# Reading the interface of a minibinder for a Pseudomonas alginate lyase domain

The starting design was a 67-residue minibinder with two helices, set against an alginate lyase 2 domain-containing protein from Pseudomonas. Helix 2 lay across the target's strands and loops and supplied most of the contacts, while helix 1 touched loops. All structures and binding effects described here were computed, not measured.

Target sequence: MIDLGHWDLSIPEGDPVVVITSPRLVAGYSDQYFKPDGSSIRFWAPVSGTSTNLSDYPRTELREAYADGTPRNWKYTEGTATLSARMEVNQLPSVGAVIIGQIHAKDNPYPFLKLSYRMDRGVGYLDVTLRRKPSDASSPVVLTYKSMPLDTAFDYSFKVSPNGRLDVEVAGLQYSTTINTAWAKKAFYFKAGNYIPDNQGPATEGGRVTVHALQVGHQAK

Starting binder: NRRERRRRLQELRDRAMDEFYDAMDELGKKLASSDDVTDSDFRAFEDEYDRVYFKLLREFSKAFNKL

Here is the predicted structure of the unmutated complex.
Amino acid sequence: MIDLGHWDLSIPEGDPVVVITSPRLVAGYSDQYFKPDGSSIRFWAPVSGTSTNLSDYPRTELREAYADGTPRNWKYTEGTATLSARMEVNQLPSVGAVIIGQIHAKDNPYPFLKLSYRMDRGVGYLDVTLRRKPSDASSPVVLTYKSMPLDTAFDYSFKVSPNGRLDVEVAGLQYSTTINTAWAKKAFYFKAGNYIPDNQGPATEGGRVTVHALQVGHQAK
Amino acid sequence: NRRERRRRLQELRDRAMDEFYDAMDELGKKLASSDDVTDSDFRAFEDEYDRVYFKLLREFSKAFNKL
């Protein structure tokens, strides 16, 4: 069972965008965008949905939080942080991509790490991009899993260690590196779910993913 | 031939992605150094970055399909 006590949820409605906090998620929140179903959760973000302040790109996306709904942020030097998931991508918008997991940084224009699924010439790919320094726009692909079909479950995990090591696994492929110390002053947080870089098309078009397992862990050094 | 055209298209894609990264790096630095930037402005920049990134990948995929 997914422990929603670690998460707040943004849904693609409202201006500003509606946030469902952890206590409401734990109490059994469900709607057209976020549907718990047994031990799994279905996430839906239509292209016609609302994004904060710009109405650009919709998301049904979890943001790491404490059990009371307060946003949780952490510096990588403070301890080991992990995110792991088992999930699948069920539907893509016309742009052919969805962002499904992130390590983002508070008060930074760019995330540290982004996991996306994209379709290219009939083949699904899982890409991990990693940003070297907080201010860099460049975020090279450091890991790619080729030939991941829609409606097929896979595992992924991110592990950040206080000695500055990042360990990533996606569908059995592994990548490890040293975090650039420029990130040491930034507070990270995990995101998971369904963020689509597309806002064109009918309301039946969008991103859909199903999460079967999702765990956040923090351990002091 | 088709292999040469494919190779040239891959080189063009790589150059276009590099130019995109350079442009966004410059804009991101200006945004991060501004005194009047809001959380909304950061989010808008991130959204625009993702929009262009995935659009570029999609357009090159279409171009490869035409070879």

Midway along helix 2, binder D47 and D50 formed salt bridges with target R59 and K114, respectively, and both hydrogen-bonded to target Y195. Earlier in that helix, binder F42, F45 and Y49 lay along the target's N108 to Y110 loop. Further on, binder F54 rested against target A97, I99, S116 and P197, and the helix ended beside target R121.

## 1. M24->T

The binder was altered by M24->T, and its predicted grip loosened. In helix 1, M24 had hydrogen-bonded through its backbone to target Y110, but this candidate could not be placed reliably. Threonine has the same backbone groups, so the cause may have been its shorter, branched side chain, which offers less hydrophobic surface and suits helices less well.

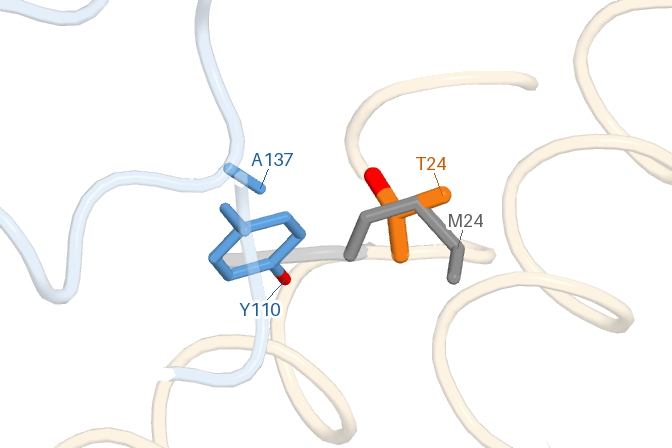
M24->T overlaid on the earlier pose near target Y110 and A137, with the old side chain gray, the new one orange and target residues blue. Here and below, any dashes link polar atoms that lie close in one sampled model; a bond that most other predictions lack is treated as absent in the text.

## 2. M24->R + N65->Q

With M24->R + N65->Q, binding was expected to suffer. Binder M24 had met target Y110, and binder N65 had leaned on target R121. No dependable pose emerged. A charge may have been unwelcome in place of methionine, but its effect could not be separated from that of the longer amide at position 65.

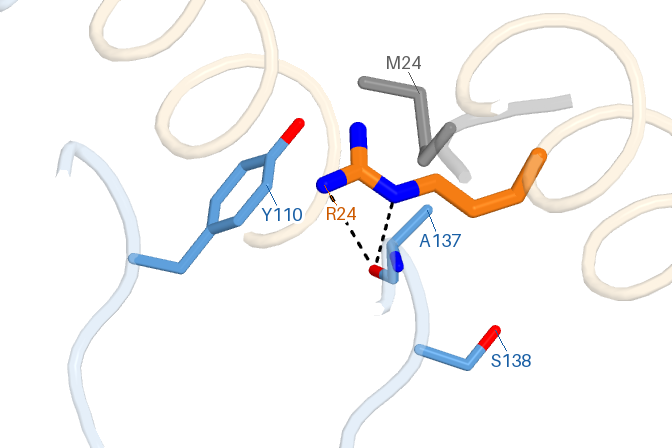
M24->R beside target Y110, A137 and S138.

## 3. Y21->G + F64->Y

For Y21->G + F64->Y, the prediction was a setback. The original rings had rested on target S138 and R121, respectively, and the candidate's placement was uncertain. Glycine removes a packing surface and tends to destabilize helices, although the hydroxyl added at position 64 could also have contributed.

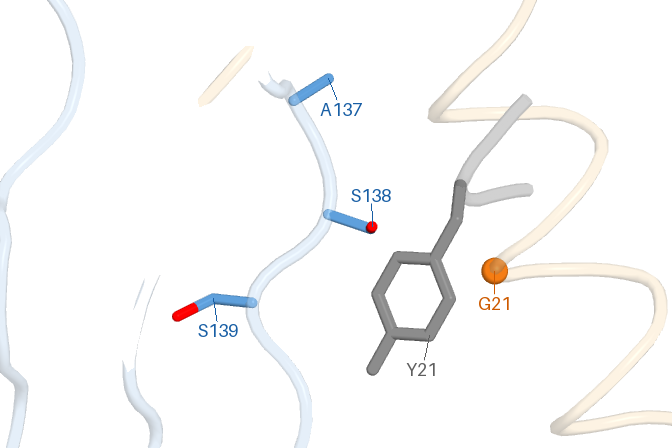
Y21->G near target A137, S138 and S139.

## 4. L31->I

With L31->I in place, the binder was predicted to bind about as well as before. L31, in helix 1, had only grazed target P109, and isoleucine made no lasting contact. Elsewhere, binder D39 gained a salt bridge with target K106. So marginal a position apparently tolerated the change of shape, and the starting design remained the current lead.

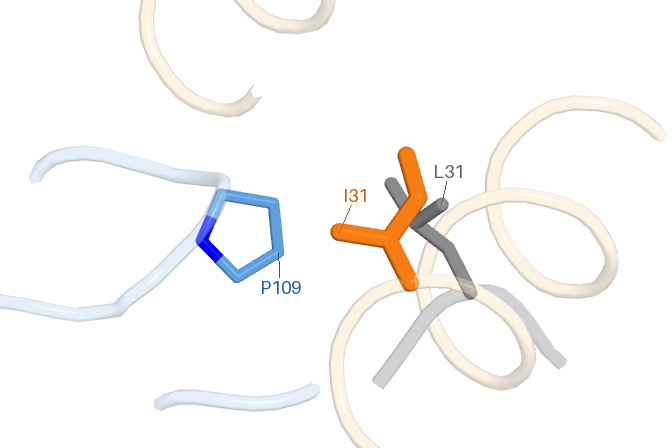
L31->I next to target P109.

## 5. R51->P

The substitution R51->P weakened the modelled hold on the target. Binder R51 had lain against target Y57, and the candidate had no trustworthy pose. Proline lacks the amide hydrogen that a helix uses for its internal bonds, so it probably distorted helix 2 in the middle of the binding face.

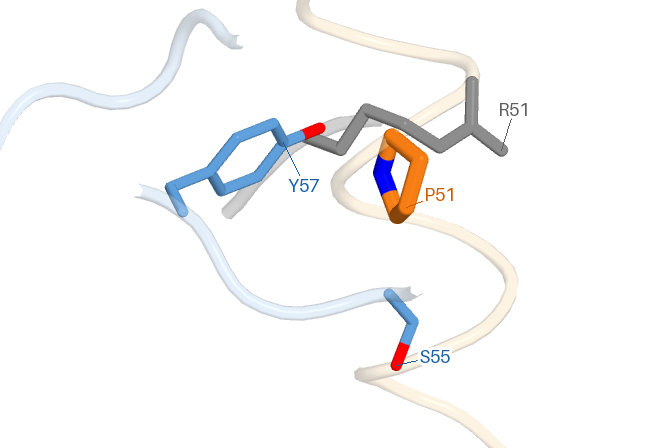
R51->P with target S55 and Y57.

## 6. F54->Q

Once F54->Q was made, predicted binding was compromised. The binder's phenylalanine had covered a largely nonpolar patch of target A97, I99, S116 and P197. With glutamine, no clear binding arrangement was found. A flexible, polar amide was presumably a poor replacement for a broad hydrophobic ring.

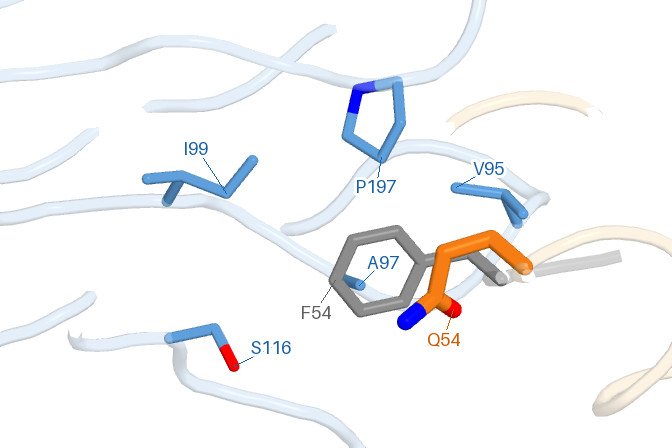
F54->Q overlaid on the earlier pose among target A97, I99, S116 and P197.

## 7. E46->F

E46->F amounted to a computed step backward. Binder E46 had both touched and hydrogen-bonded to target H104, whereas the candidate could not be positioned with confidence. The rigid ring may have been too bulky for this part of the interface.

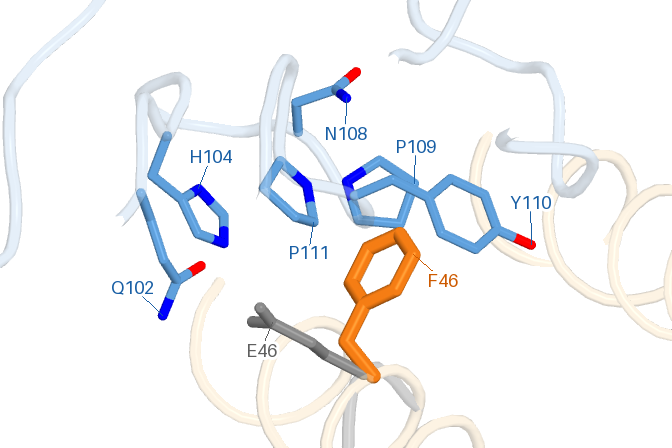
E46->F overlaid on the earlier pose near target Q102, H104 and P109.

## 8. F42->Y

Carrying F42->Y, the binder was predicted to bind far better. Tyrosine kept the ring's contacts with target N108 and P109, and it also reached target D107 and hydrogen-bonded to its backbone. A loop's exposed backbone offers partners for a hydroxyl, which plausibly explained the gain.

Elsewhere, binder L31 settled on target P109, binder R43 met target V17, and binder E46 formed a salt bridge with target R59, while binder D25 let go of target A137. This candidate became the current lead.

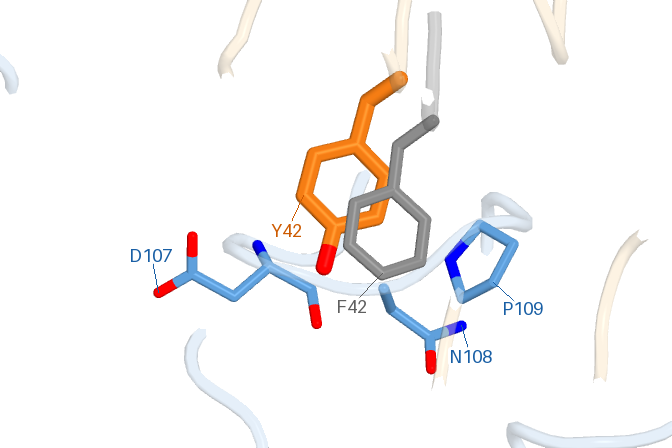
F42->Y against target D107, N108 and P109.

## 9. M24->F + R58->N

The current lead was altered by M24->F + R58->N, and its predicted grip slackened. Binder F24 preserved the backbone hydrogen bond to target Y110. Binder R58 had rested against target V95, but the shorter asparagine merely brushed S94 and V95. Binder E46 also lost its links to target R59 and Y195, although binder D25 regained its bond to target A137. Reduced reach at position 58 was a possible cause, but neither substitution was tested alone.

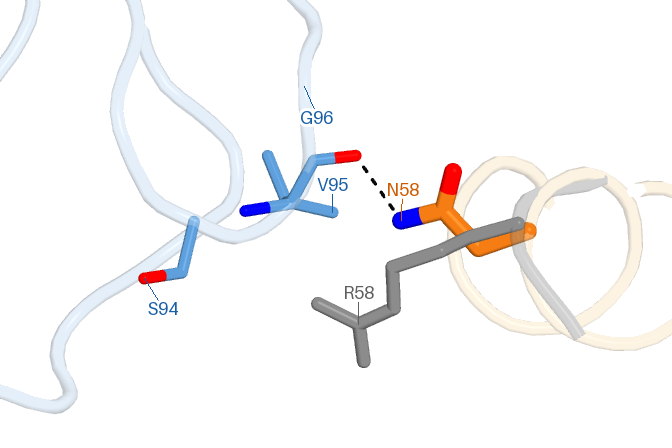
R58->N beside target S94, V95 and G96.

## 10. M24->F + F64->L

With M24->F + F64->L, binding was expected to stay about the same. Binder F24 again kept the bond to target Y110, and binder D25 again bonded to the backbone of target A137. Leucine packed against target R121, which F64 had only skimmed in the current lead.

This suggested that position 24 accepted another large hydrophobic residue, and it cast suspicion on R58->N in the previous candidate. Neither M24->F nor F64->L was carried forward.

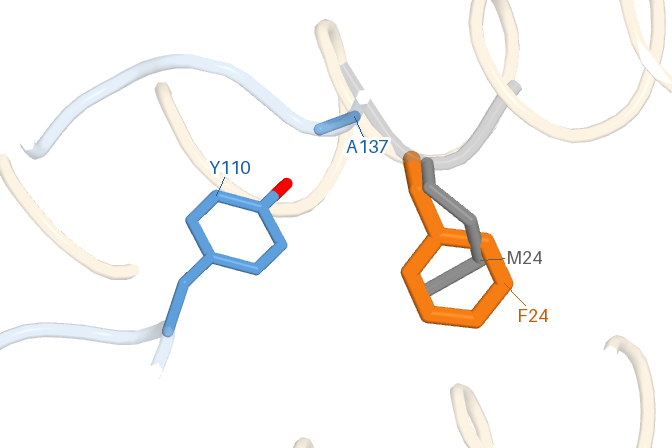
M24->F near target Y110 and A137.

## 11. E46->S + R51->A

For E46->S + R51->A, the prediction was an improvement. Binder E46 had formed salt bridges with target R59 and K114 and hydrogen bonds with H104 and Y195, whereas serine only lightly touched target H104, P109, P111 and Y195. Binder A51 still packed against target Y57, without arginine's hydrogen bond.

Binder R43 now lay on target H104 and bonded to the backbone of A105. The backbone of target D107 gained a bond from binder D39 and lost the one from Y42, while binder Y21 and L31 lost their packing on target A137 and P109, respectively. Smaller side chains may have let helix 2 seat more comfortably, though neither substitution could be credited alone. Both joined F42->Y in the current lead.

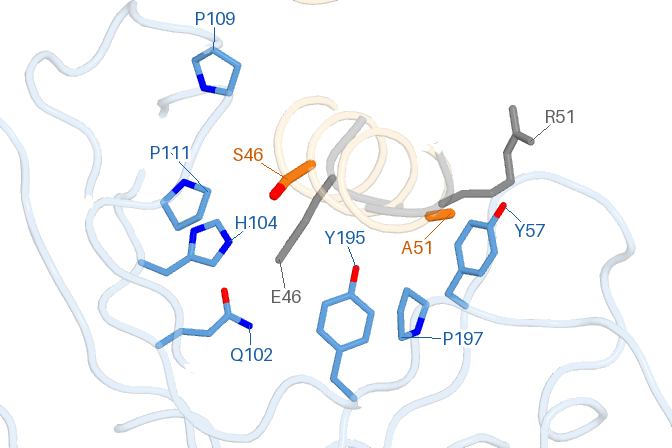
E46->S + R51->A with target Y57, H104, P109, P111 and Y195.

## 12. Y49->W

With Y49->W in place, the binder was predicted to bind far worse. Binder Y49 had spanned target Y110 and A137 while hydrogen-bonding to the A137 backbone. Tryptophan kept the A137 contacts but traded Y110 for S138. Binder D39 also lost its bond to target D107, and binder R43 lost its hold on target H104 and A105. The larger ring probably shifted the helix.

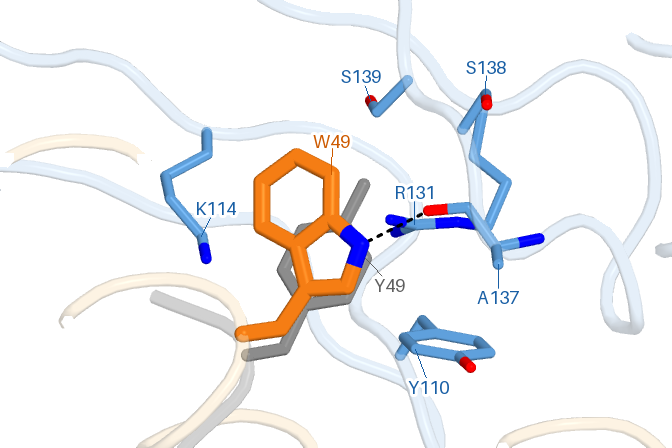
Y49->W among target Y110, A137 and S138.

## 13. Y49->L

The substitution Y49->L greatly loosened the modelled grip. Leucine made no persistent contact with the target, and binder R43 lost its contacts with target H104, A105 and N108. New contacts from binder M24 and D25 to target A137 did not compensate. Hydrophobicity alone seemed insufficient at position 49, where tyrosine's particular shape and hydroxyl could engage Y110 and A137 together.

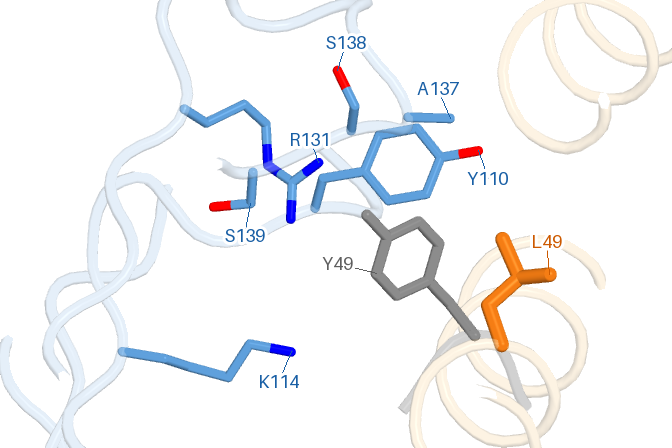
Y49->L among target Y110, K114, R131 and A137.

## 14. F45->L + Y49->L

Once F45->L + Y49->L was made, predicted binding was severely compromised. Binder F45 had covered target P109 and Y110, and neither leucine held on to the target. Binder M24 lost its bond to target Y110, and binder Y42 its packing on target D107, despite new packing by binder S46, E48 and A51. Because Y49->L had already been very damaging alone, the cost of F45->L remained unclear.

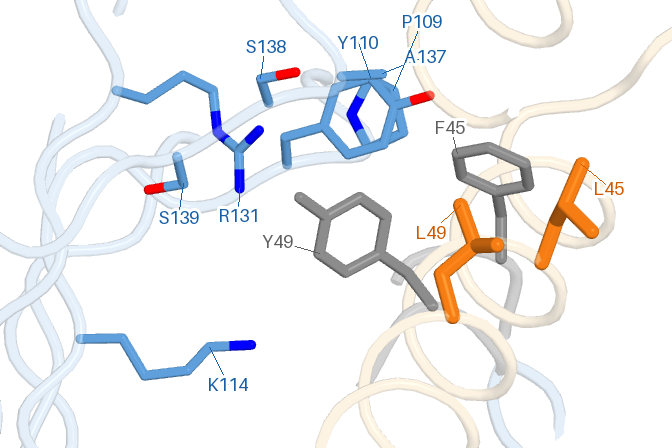
F45->L + Y49->L near target P109, Y110 and A137.

## 15. R6->E

R6->E amounted to a large computed setback. Binder R6, in helix 1, had sat near the similarly charged target R121, yet glutamate formed no stable contact there. Binder R13 now approached R121, binder S61 bonded to its backbone, and binder D39 and R43 lost contacts with target D107, H104 and A105. The local contacts did not explain so large a loss.

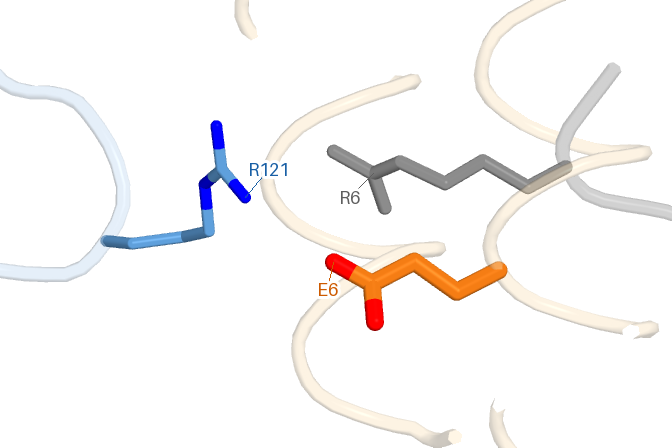
R6->E near target R121.

## What the target wants from a binder

The best design was candidate 11, carrying F42->Y + E46->S + R51->A. It was predicted to bind far better than the starting design, and its interface was modelled with confidence.

Final binder: NRRERRRRLQELRDRAMDEFYDAMDELGKKLASSDDVTDSDYRAFSDEYDAVYFKLLREFSKAFNKL

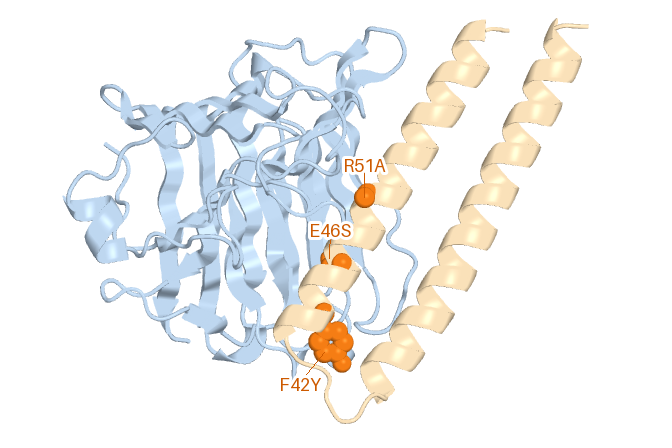
The final complex, with the target pale blue, the binder pale orange and the substituted side chains Y42, S46 and A51 as orange spheres.

The predictions favored an intact helix 2 presenting aromatic side chains: tyrosine at 42 against the target's D107 to P109 loop, tyrosine at 49 between target Y110 and A137, and phenylalanine at 54 on the nonpolar patch around target I99. Small residues at 46 and 51 were favored as a pair. Binder D47 and D50 supplied acidic partners for target R59 and K114, though neither was varied. More tentatively, the predictions favored a large hydrophobic residue at 24 and a long side chain at 58.

They disfavored proline at 51, a bulky ring at 46, a polar amide at 54, leucine or tryptophan at 49, and charge reversal at 6, even beside a target arginine.